# Mutations in a minibinder against a bacterial cytoplasmic protein

The target is a bacterial cytoplasmic protein.

Target sequence: MSECFRVRVECYAGYRGEEAPRRFTLGEKSTEVEEVLDRWLAPDHRYFKVRDPEGATYIMRQDVESQSWELILYDDGNA

Starting binder sequence: SLEEIIARLREAFERARESGFERNLEPMTLNQALYTLIVEGLDKYGIRFSTAETLFVMRIADEVLREDPDATYAEFRDRLLAKLAAQ

Backbone model:
Amino acid sequence: MSECFRVRVECYAGYRGEEAPRRFTLGEKSTEVEEVLDRWLAPDHRYFKVRDPEGATYIMRQDVESQSWELILYDDGNA
Amino acid sequence: SLEEIIARLREAFERARESGFERNLEPMTLNQALYTLIVEGLDKYGIRFSTAETLFVMRIADEVLREDPDATYAEFRDRLLAKLAAQ
Repeated sequence: MSECFRVRVECYAGYRGEEAPRRFTLGEKSTEVEEVLDRWLAPDHRYFKVRDPEGATYIMRQDVESQSWELILYDDGNA
Repeated sequence: SLEEIIARLREAFERARESGFERNLEPMTLNQALYTLIVEGLDKYGIRFSTAETLFVMRIADEVLREDPDATYAEFRDRLLAKLAAQ
């Protein structure tokens, strides 16, 4: 799997008063965010670790300057 | 190969130290810092890890942290590299 996929992310303002992903779309496939498991700030990006309703986890990042999003890592939990 | 992963990770840690990345660790846990280093290493240093390589490294990192949750960044780095070499 490629390490960097551009994604479209829909957010809400509710995670400690900051924007957080609620749904993201890669190509034609949309995935709901069931839970934000972790978030952190790096110098140039905001990172989010999220879980979908099926238990898969994802790492996404948002470029602070451009506001564009990338899917960095996907783990379906089935090892 | 495992040897290539270890070499690239060592280089990533060295480049992070040189660039001052370690000054920005305080807001991040060690897992978060390692994820950030691996991902940004491509953007900033030209060091690429595949998805499989990243998942593998992070699994070993989780083991290191389970064994010593209070490790410093330097201890975590050194133990991670040692544990990877022992695979």

All structures and binding effects described here are predicted by computation rather than measured in the laboratory.

1. The first variant is N24D/K44R. In the starting binder, N24 on helix 2 rests against target P43, and K44 on helix 3 forms a salt bridge with target D44. With these mutations, the binder is predicted to hold the target far more tightly. D24 still meets P43, R44 gives up the salt bridge and only grazes P43, and binder L42 gains contact with target M1. These modest shifts do not readily explain so large a gain. Both mutations are carried forward.

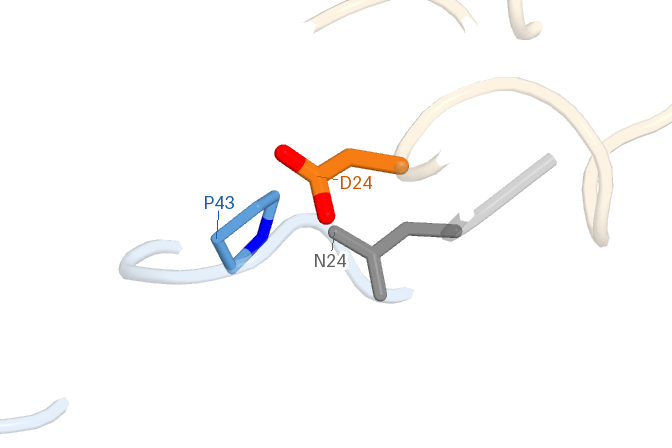
N24D beside target P43, with the old side chain in gray, the new one in orange and the target in blue. Only one of the repeated predictions is pictured each time, with dashes for its possible hydrogen bonds; the discussion ignores those that don't recur across predictions.

2. In T36V/S50N, the helix 3 threonine being replaced hydrogen-bonds to target W40 and lies against Y47, while the loop serine only brushes target E3. The predicted interaction suffers greatly, and no reliable binding arrangement emerges. Valine has nearly the shape of threonine but lacks its hydroxyl, so a lost bond to W40 is a plausible cause, although S50N may contribute. The variant is set aside.

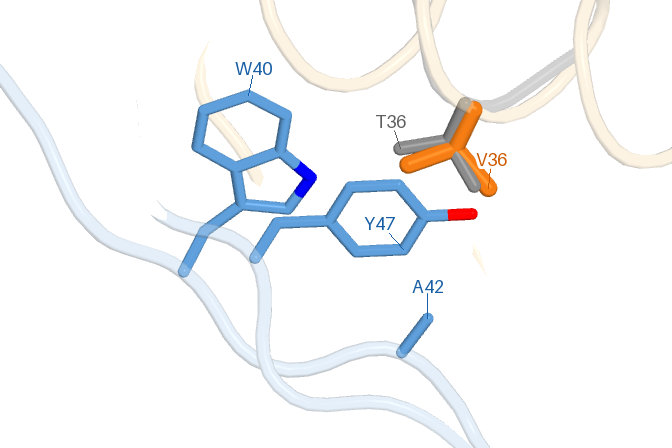
T36V, overlaid on the earlier design's pose, with target W40, A42 and Y47.

3. Q32Y/L55S alters two helices. Q32 on helix 3 hydrogen-bonds to target D38 and lies against D38 and W40; L55 on helix 4 touches target D75. The binder shows a large predicted loss in affinity relative to the best design so far and cannot be placed with confidence. A rigid tyrosine may fit poorly in the glutamine's space, and serine offers little of leucine's nonpolar surface. Neither is kept.

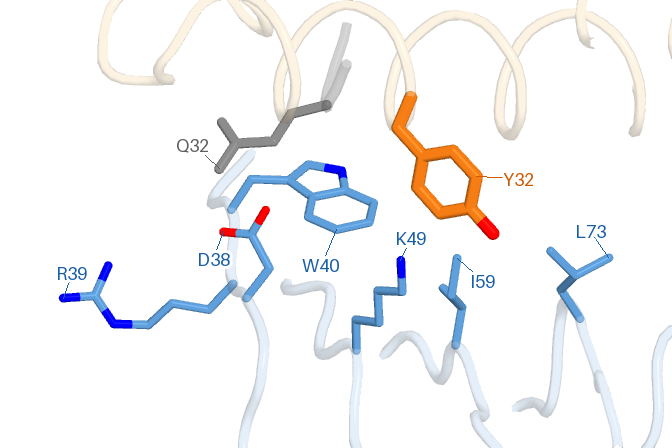
Q32Y among target D38, R39, W40, K49, I59 and L73.

4. M28W/E40S replaces a loop methionine that lies on target W40 and A42, and a helix 3 glutamate that hydrogen-bonds to target Y47. The variant is predicted to perform far worse than the best design so far and is dropped. Its position on the target is uncertain. Tryptophan may be too bulky for the methionine's place, serine may be too short to reach Y47, or both.

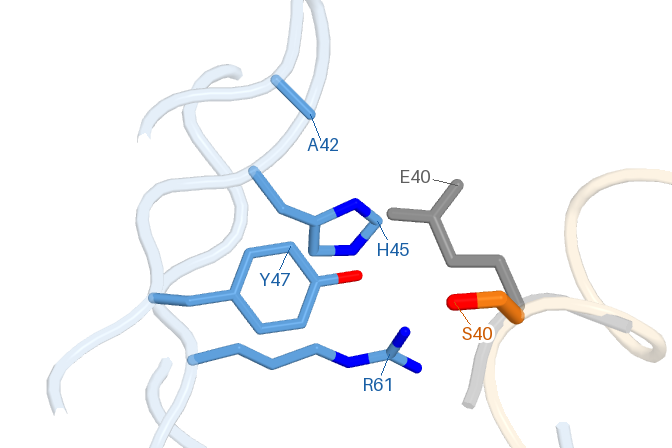
E40S with target A42, H45, Y47 and R61.

5. E40I/R48E changes the same glutamate, the partner of target Y47, together with loop residue R48, which skims target M1 and S2. The calculations suggest that this variant binds much less strongly than the best design so far, and they give no dependable complex. Isoleucine cannot accept a hydrogen bond through its side chain, and E48 may bring an unwelcome negative charge near target E3. Both are discarded.

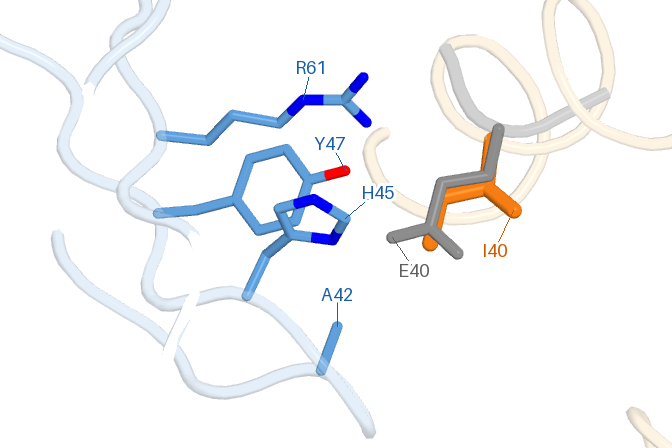
E40I, overlaid on the earlier design's pose, with target A42, H45, Y47 and R61.

6. R48K/T51E replaces that lightly engaged arginine and T51 on helix 4, which touches target L73 and bonds through its backbone to target E3. This binder is expected to hold the target more loosely and is not kept. K48 has no lasting contact. E51 stays on L73 and bonds to the backbone of target Y74 instead of to E3, while binder L42 and L55 lose target M1 and D75, respectively. The new hydrogen bond apparently fails to repay these losses.

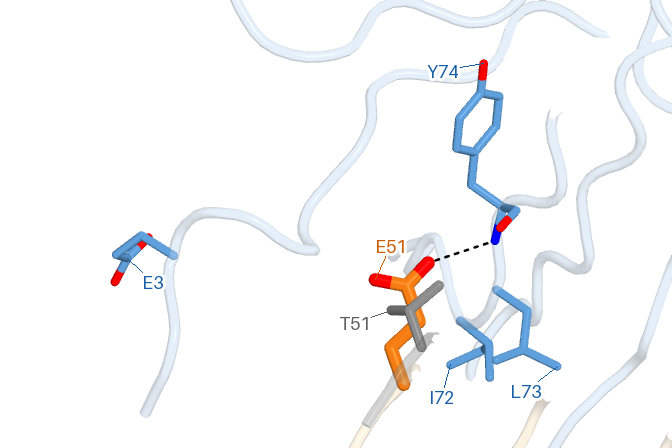
T51E with target E3, I72, L73 and Y74.

7. Q32L/T36I puts hydrocarbon side chains at two helix 3 positions that hydrogen-bond to target D38 and W40, respectively. The modelled interaction suffers severely, leaving no trustworthy placement. Neither new side chain can make the original bond, which suggests that this patch needs polar partners as well as packing around the tryptophan. The two effects cannot be separated, and the variant is dropped.

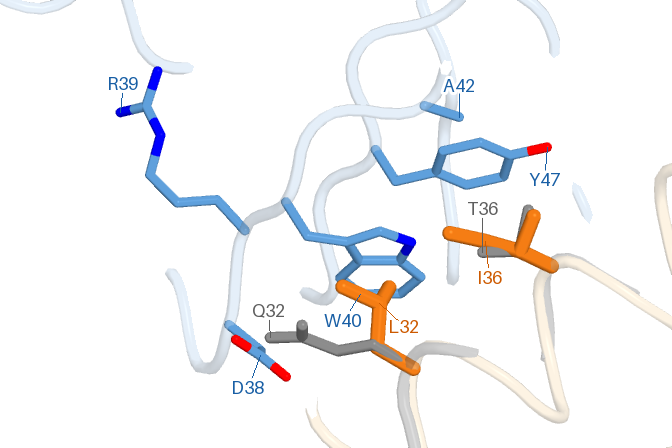
Q32L/T36I, overlaid on the earlier design's pose, with target D38, W40 and Y47.

8. In F21M/V39F, the original F21 on helix 2 touches target P43, and V39 on helix 3 touches target I72. The binder shows a large computed gain in affinity over the best design so far. M21 makes no persistent contact, but F39 spreads across target Y47, I59, I72 and L73. Binder T36 loses its contact with Y47, and binder T51 its backbone bond to target E3. The aromatic ring probably covers the hydrophobic face of the target's strands more fully than valine can, though no variant separates it from F21M. Both mutations are carried forward with N24D/K44R.

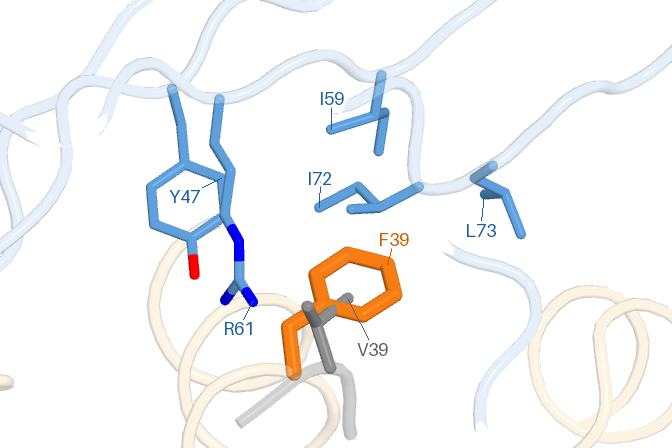
V39F among target Y47, I59, R61, I72 and L73.

9. Q32N/E40R shortens the glutamine that meets target D38 and W40 and reverses the charge of E40, which now hydrogen-bonds to target H45 and Y47 and forms a salt bridge with R61. The variant is predicted to fare far worse than the best design so far, with no well-defined complex. Asparagine may fall short of D38, and arginine may be repelled by R61. Neither is retained.

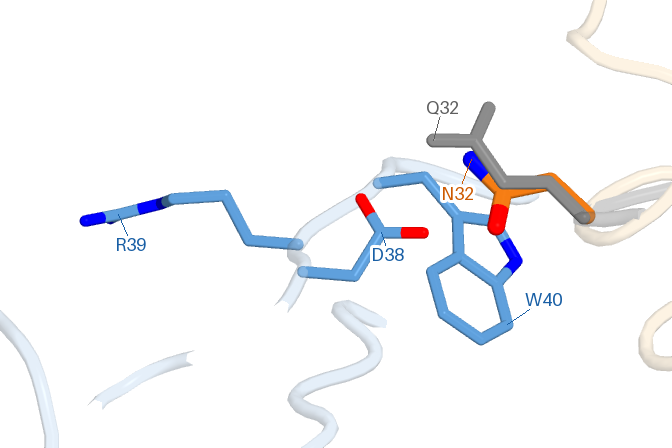
Q32N, overlaid on the earlier design's pose, with target D38, R39 and W40.

10. Q32W/L55N replaces the glutamine bonded to target D38 and the leucine that now lies against target L73 and D75. In the model, the variant appears to bind much less strongly than the best design so far and is set aside. W32 preserves both the D38 bond and the contact with target W40. N55, however, scarcely reaches its partners, and binder M28 and Y35 lose target A42 and L73, respectively. Weaker packing around L73 is a likely cause, and the bulky W32 may also displace its neighbors.

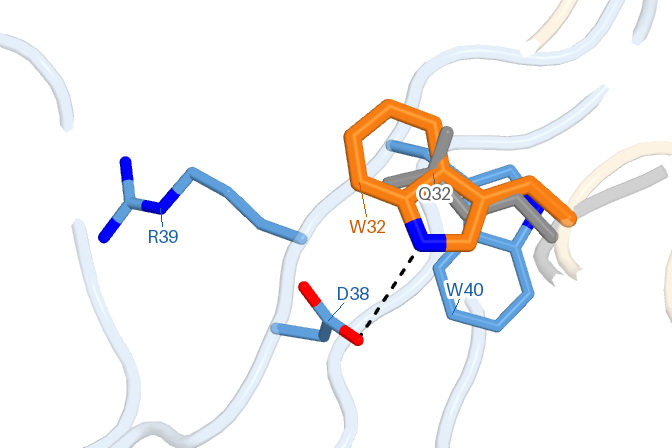
Q32W with target D38, R39 and W40.

11. Y35R/T36V changes adjacent residues on helix 3. Y35 lies across target W40, I59 and L73, and T36 hydrogen-bonds to W40. This binder is predicted to hold the target far more loosely, and its placement is unresolved. Arginine would put a charge on a largely nonpolar surface, while valine again removes the hydroxyl. Either could account for the loss, and neither is kept.

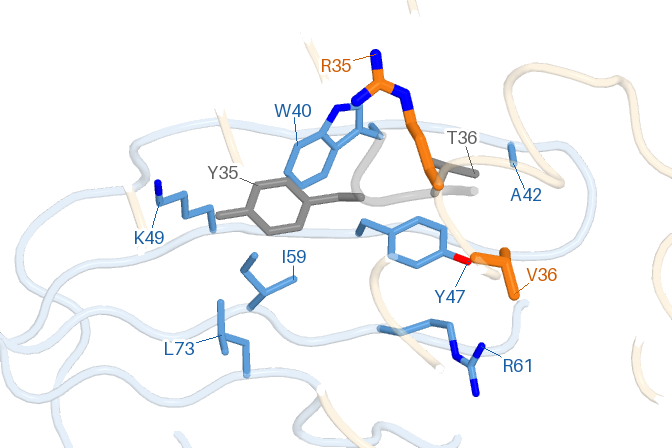
Y35R/T36V with target W40, Y47, K49, I59 and L73.

12. Q32M/R48Q replaces the glutamine that bonds to target D38 and the loop arginine, which now rests on target M1. The computed interaction suffers greatly, and the variant is dropped. M32 still touches target D38 and W40 but makes no hydrogen bond, Q48 stays on M1, and binder R44 gains a salt bridge with target D44. Since the packing survives, the missing bond to D38 is the likeliest explanation, although the lost charge at binder position 48 may matter too.

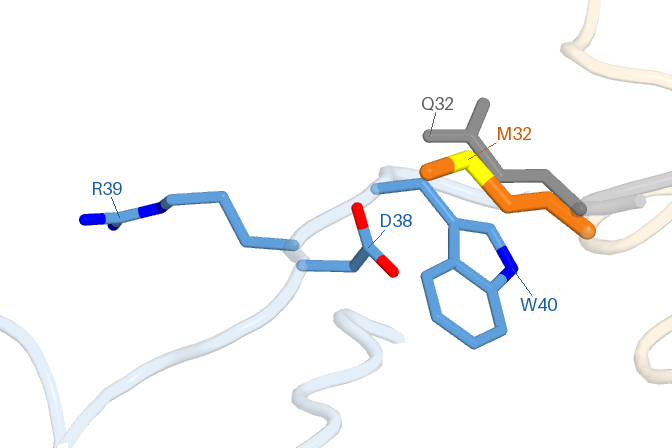
Q32M with target D38, R39 and W40.

13. E40R/R48H removes the glutamate that engages target H45, Y47 and R61, along with the arginine on target M1. The binder shows a predicted loss in affinity relative to the best design so far and is not retained. R40 pairs with target D44 instead, H48 only grazes target E3, and binder F39 loses target L73. The new salt bridge seems a poor substitute for the glutamate's network. The loss is smaller than with Q32N/E40R, suggesting that Q32N adds a cost there.

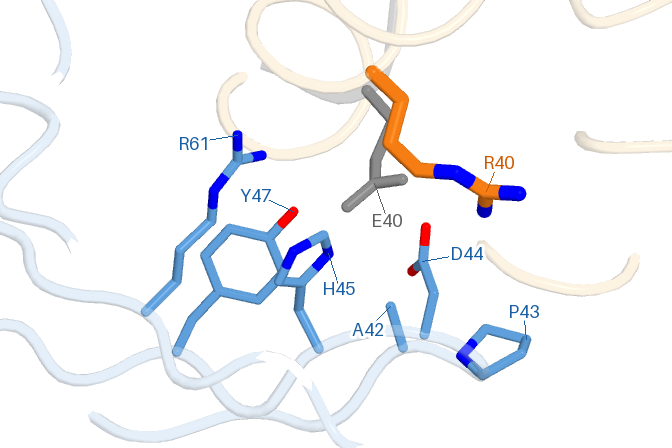
E40R with target D44, H45, Y47 and R61.

14. F39Y/L42S adds a hydroxyl to the ring that covers target Y47, I59, I72 and L73, and replaces a helix 3 leucine that now has no stable target contact. The variant is expected to perform worse than the best design so far and is discarded. Y39 keeps Y47 and I72 and bonds to the I72 backbone, but loses I59 and L73. Binder E40 gains packing against target A42 and Y47, and binder R44 pairs with target D44. Satisfying the hydroxyl may draw the ring off the hydrophobic patch, though L42S could also weaken the helix.

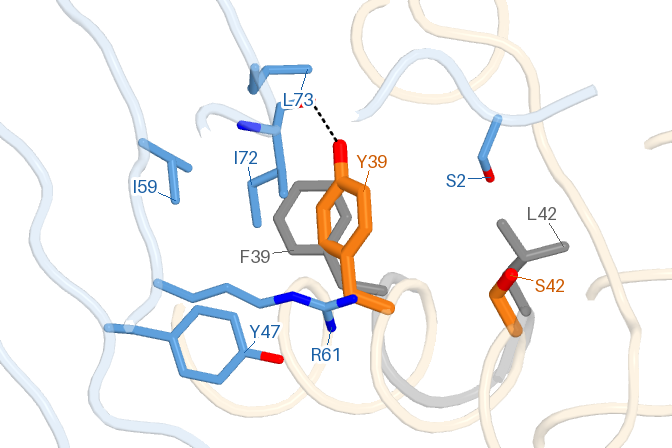
F39Y/L42S with target S2, Y47, I59, I72 and L73.

15. D43Q/R48H neutralizes a helix 3 aspartate that forms a salt bridge with target R61 and again replaces the arginine on target M1. By prediction, the variant binds about as strongly as the best design so far, which stays in place. Q43 only brushes target H45 and R61, and H48 skims target S2 and E3. Both original contacts therefore look dispensable, the salt bridge perhaps because binder E40 also pairs with R61.

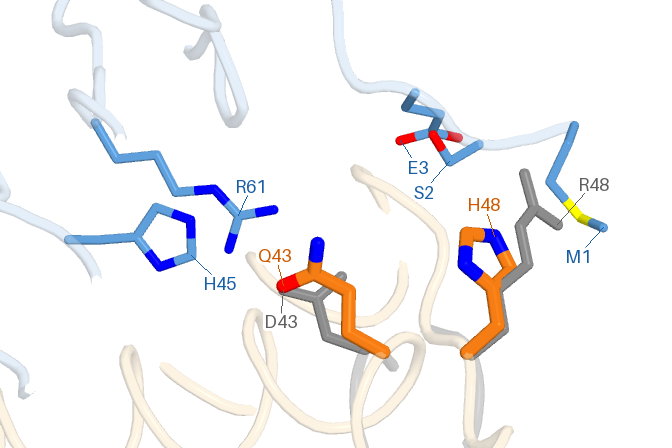
D43Q/R48H with target M1, S2, E3, H45 and R61.

16. Q32L/L55A removes the amide that bonds to target D38 and trims the leucine lying on target L73 and D75. This binder is modelled as holding the target far more loosely, with no convincing bound arrangement. Leucine cannot supply the hydrogen bond, and alanine is probably too small to maintain the packing. Both mutations are dropped.

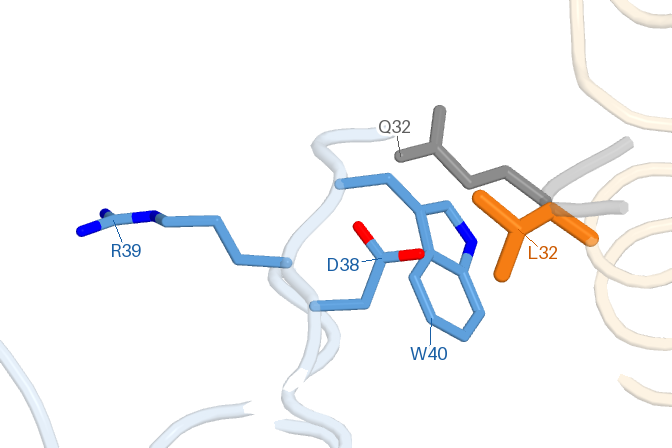
Q32L with target D38, R39 and W40.

17. Q32S/Y35W shrinks the partner of target D38 and enlarges the ring that spans target W40, I59 and L73. The predicted interaction suffers badly, and the variant is set aside. W35 keeps the tyrosine's partners and binder R44 pairs with target D44, but S32 touches only W40. Losing D38 is the likeliest cause, as serine seems too short to reach it, although a cost from the larger ring cannot be excluded.

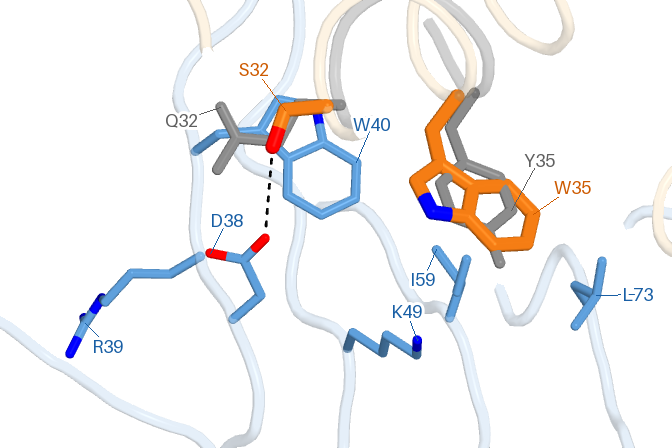
Q32S/Y35W with target D38, W40, I59 and L73.

18. E40K/L55Y replaces the glutamate held by target H45, Y47 and R61 and the leucine against target L73 and D75. The binder shows a large computed loss in affinity relative to the best design so far, and its bound position is uncertain. Lysine would bring a positive charge toward R61, and tyrosine may crowd the leucine's site. Neither is kept.

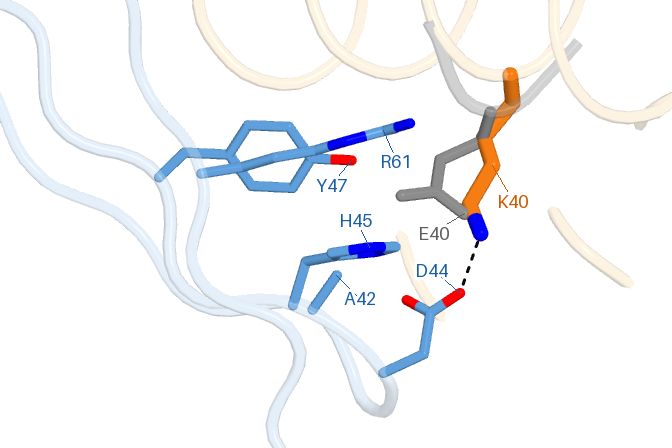
E40K with target D44, H45, Y47 and R61.

The best design overall is F21M/N24D/V39F/K44R, which combines variants 1 and 8. It is predicted to bind far better than the starting binder, and its interface is modelled with confidence.

Final binder sequence: SLEEIIARLREAFERARESGMERDLEPMTLNQALYTLIFEGLDRYGIRFSTAETLFVMRIADEVLREDPDATYAEFRDRLLAKLAAQ

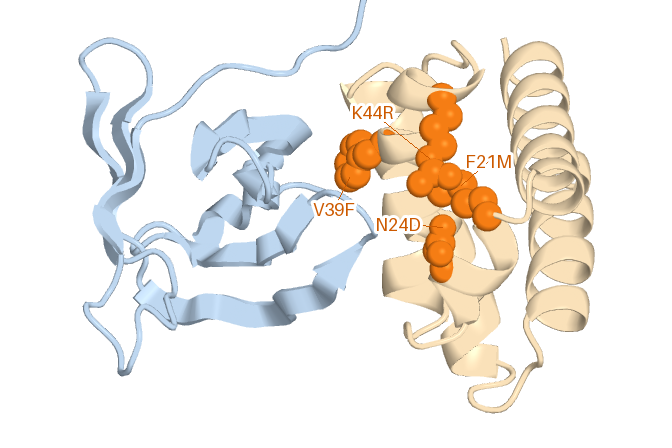
The whole final complex, with the target in pale blue, the binder in pale orange and the side chains that differ from the start as orange spheres.

The predictions favor a binder that covers the nonpolar face of the target's strands, formed by W40, Y47, I59, I72 and L73. Binder Y35 and F39 supply the central rings, with phenylalanine apparently preferred over valine or tyrosine at 39. Binder M28 covers target W40 and A42, while binder T51, T54 and L55 gather around target L73. At the edge, binder D24 rests on target P43, and binder positions 43 and 48 tolerate at least some change.

Around this core, the predictions favor polar side chains of suitable length and charge: glutamine at binder position 32 for target D38, threonine at 36 for target W40, and glutamate at 40 for target H45, Y47 and R61. They disfavor replacing these hydrogen-bonding residues, placing a positive charge at binder position 35 or 40, and exchanging L55 for a small, polar or aromatic residue. A salt bridge to target D44 does not appear to make up for such changes. Because every variant carries a pair of mutations, these preferences for individual positions remain inferences.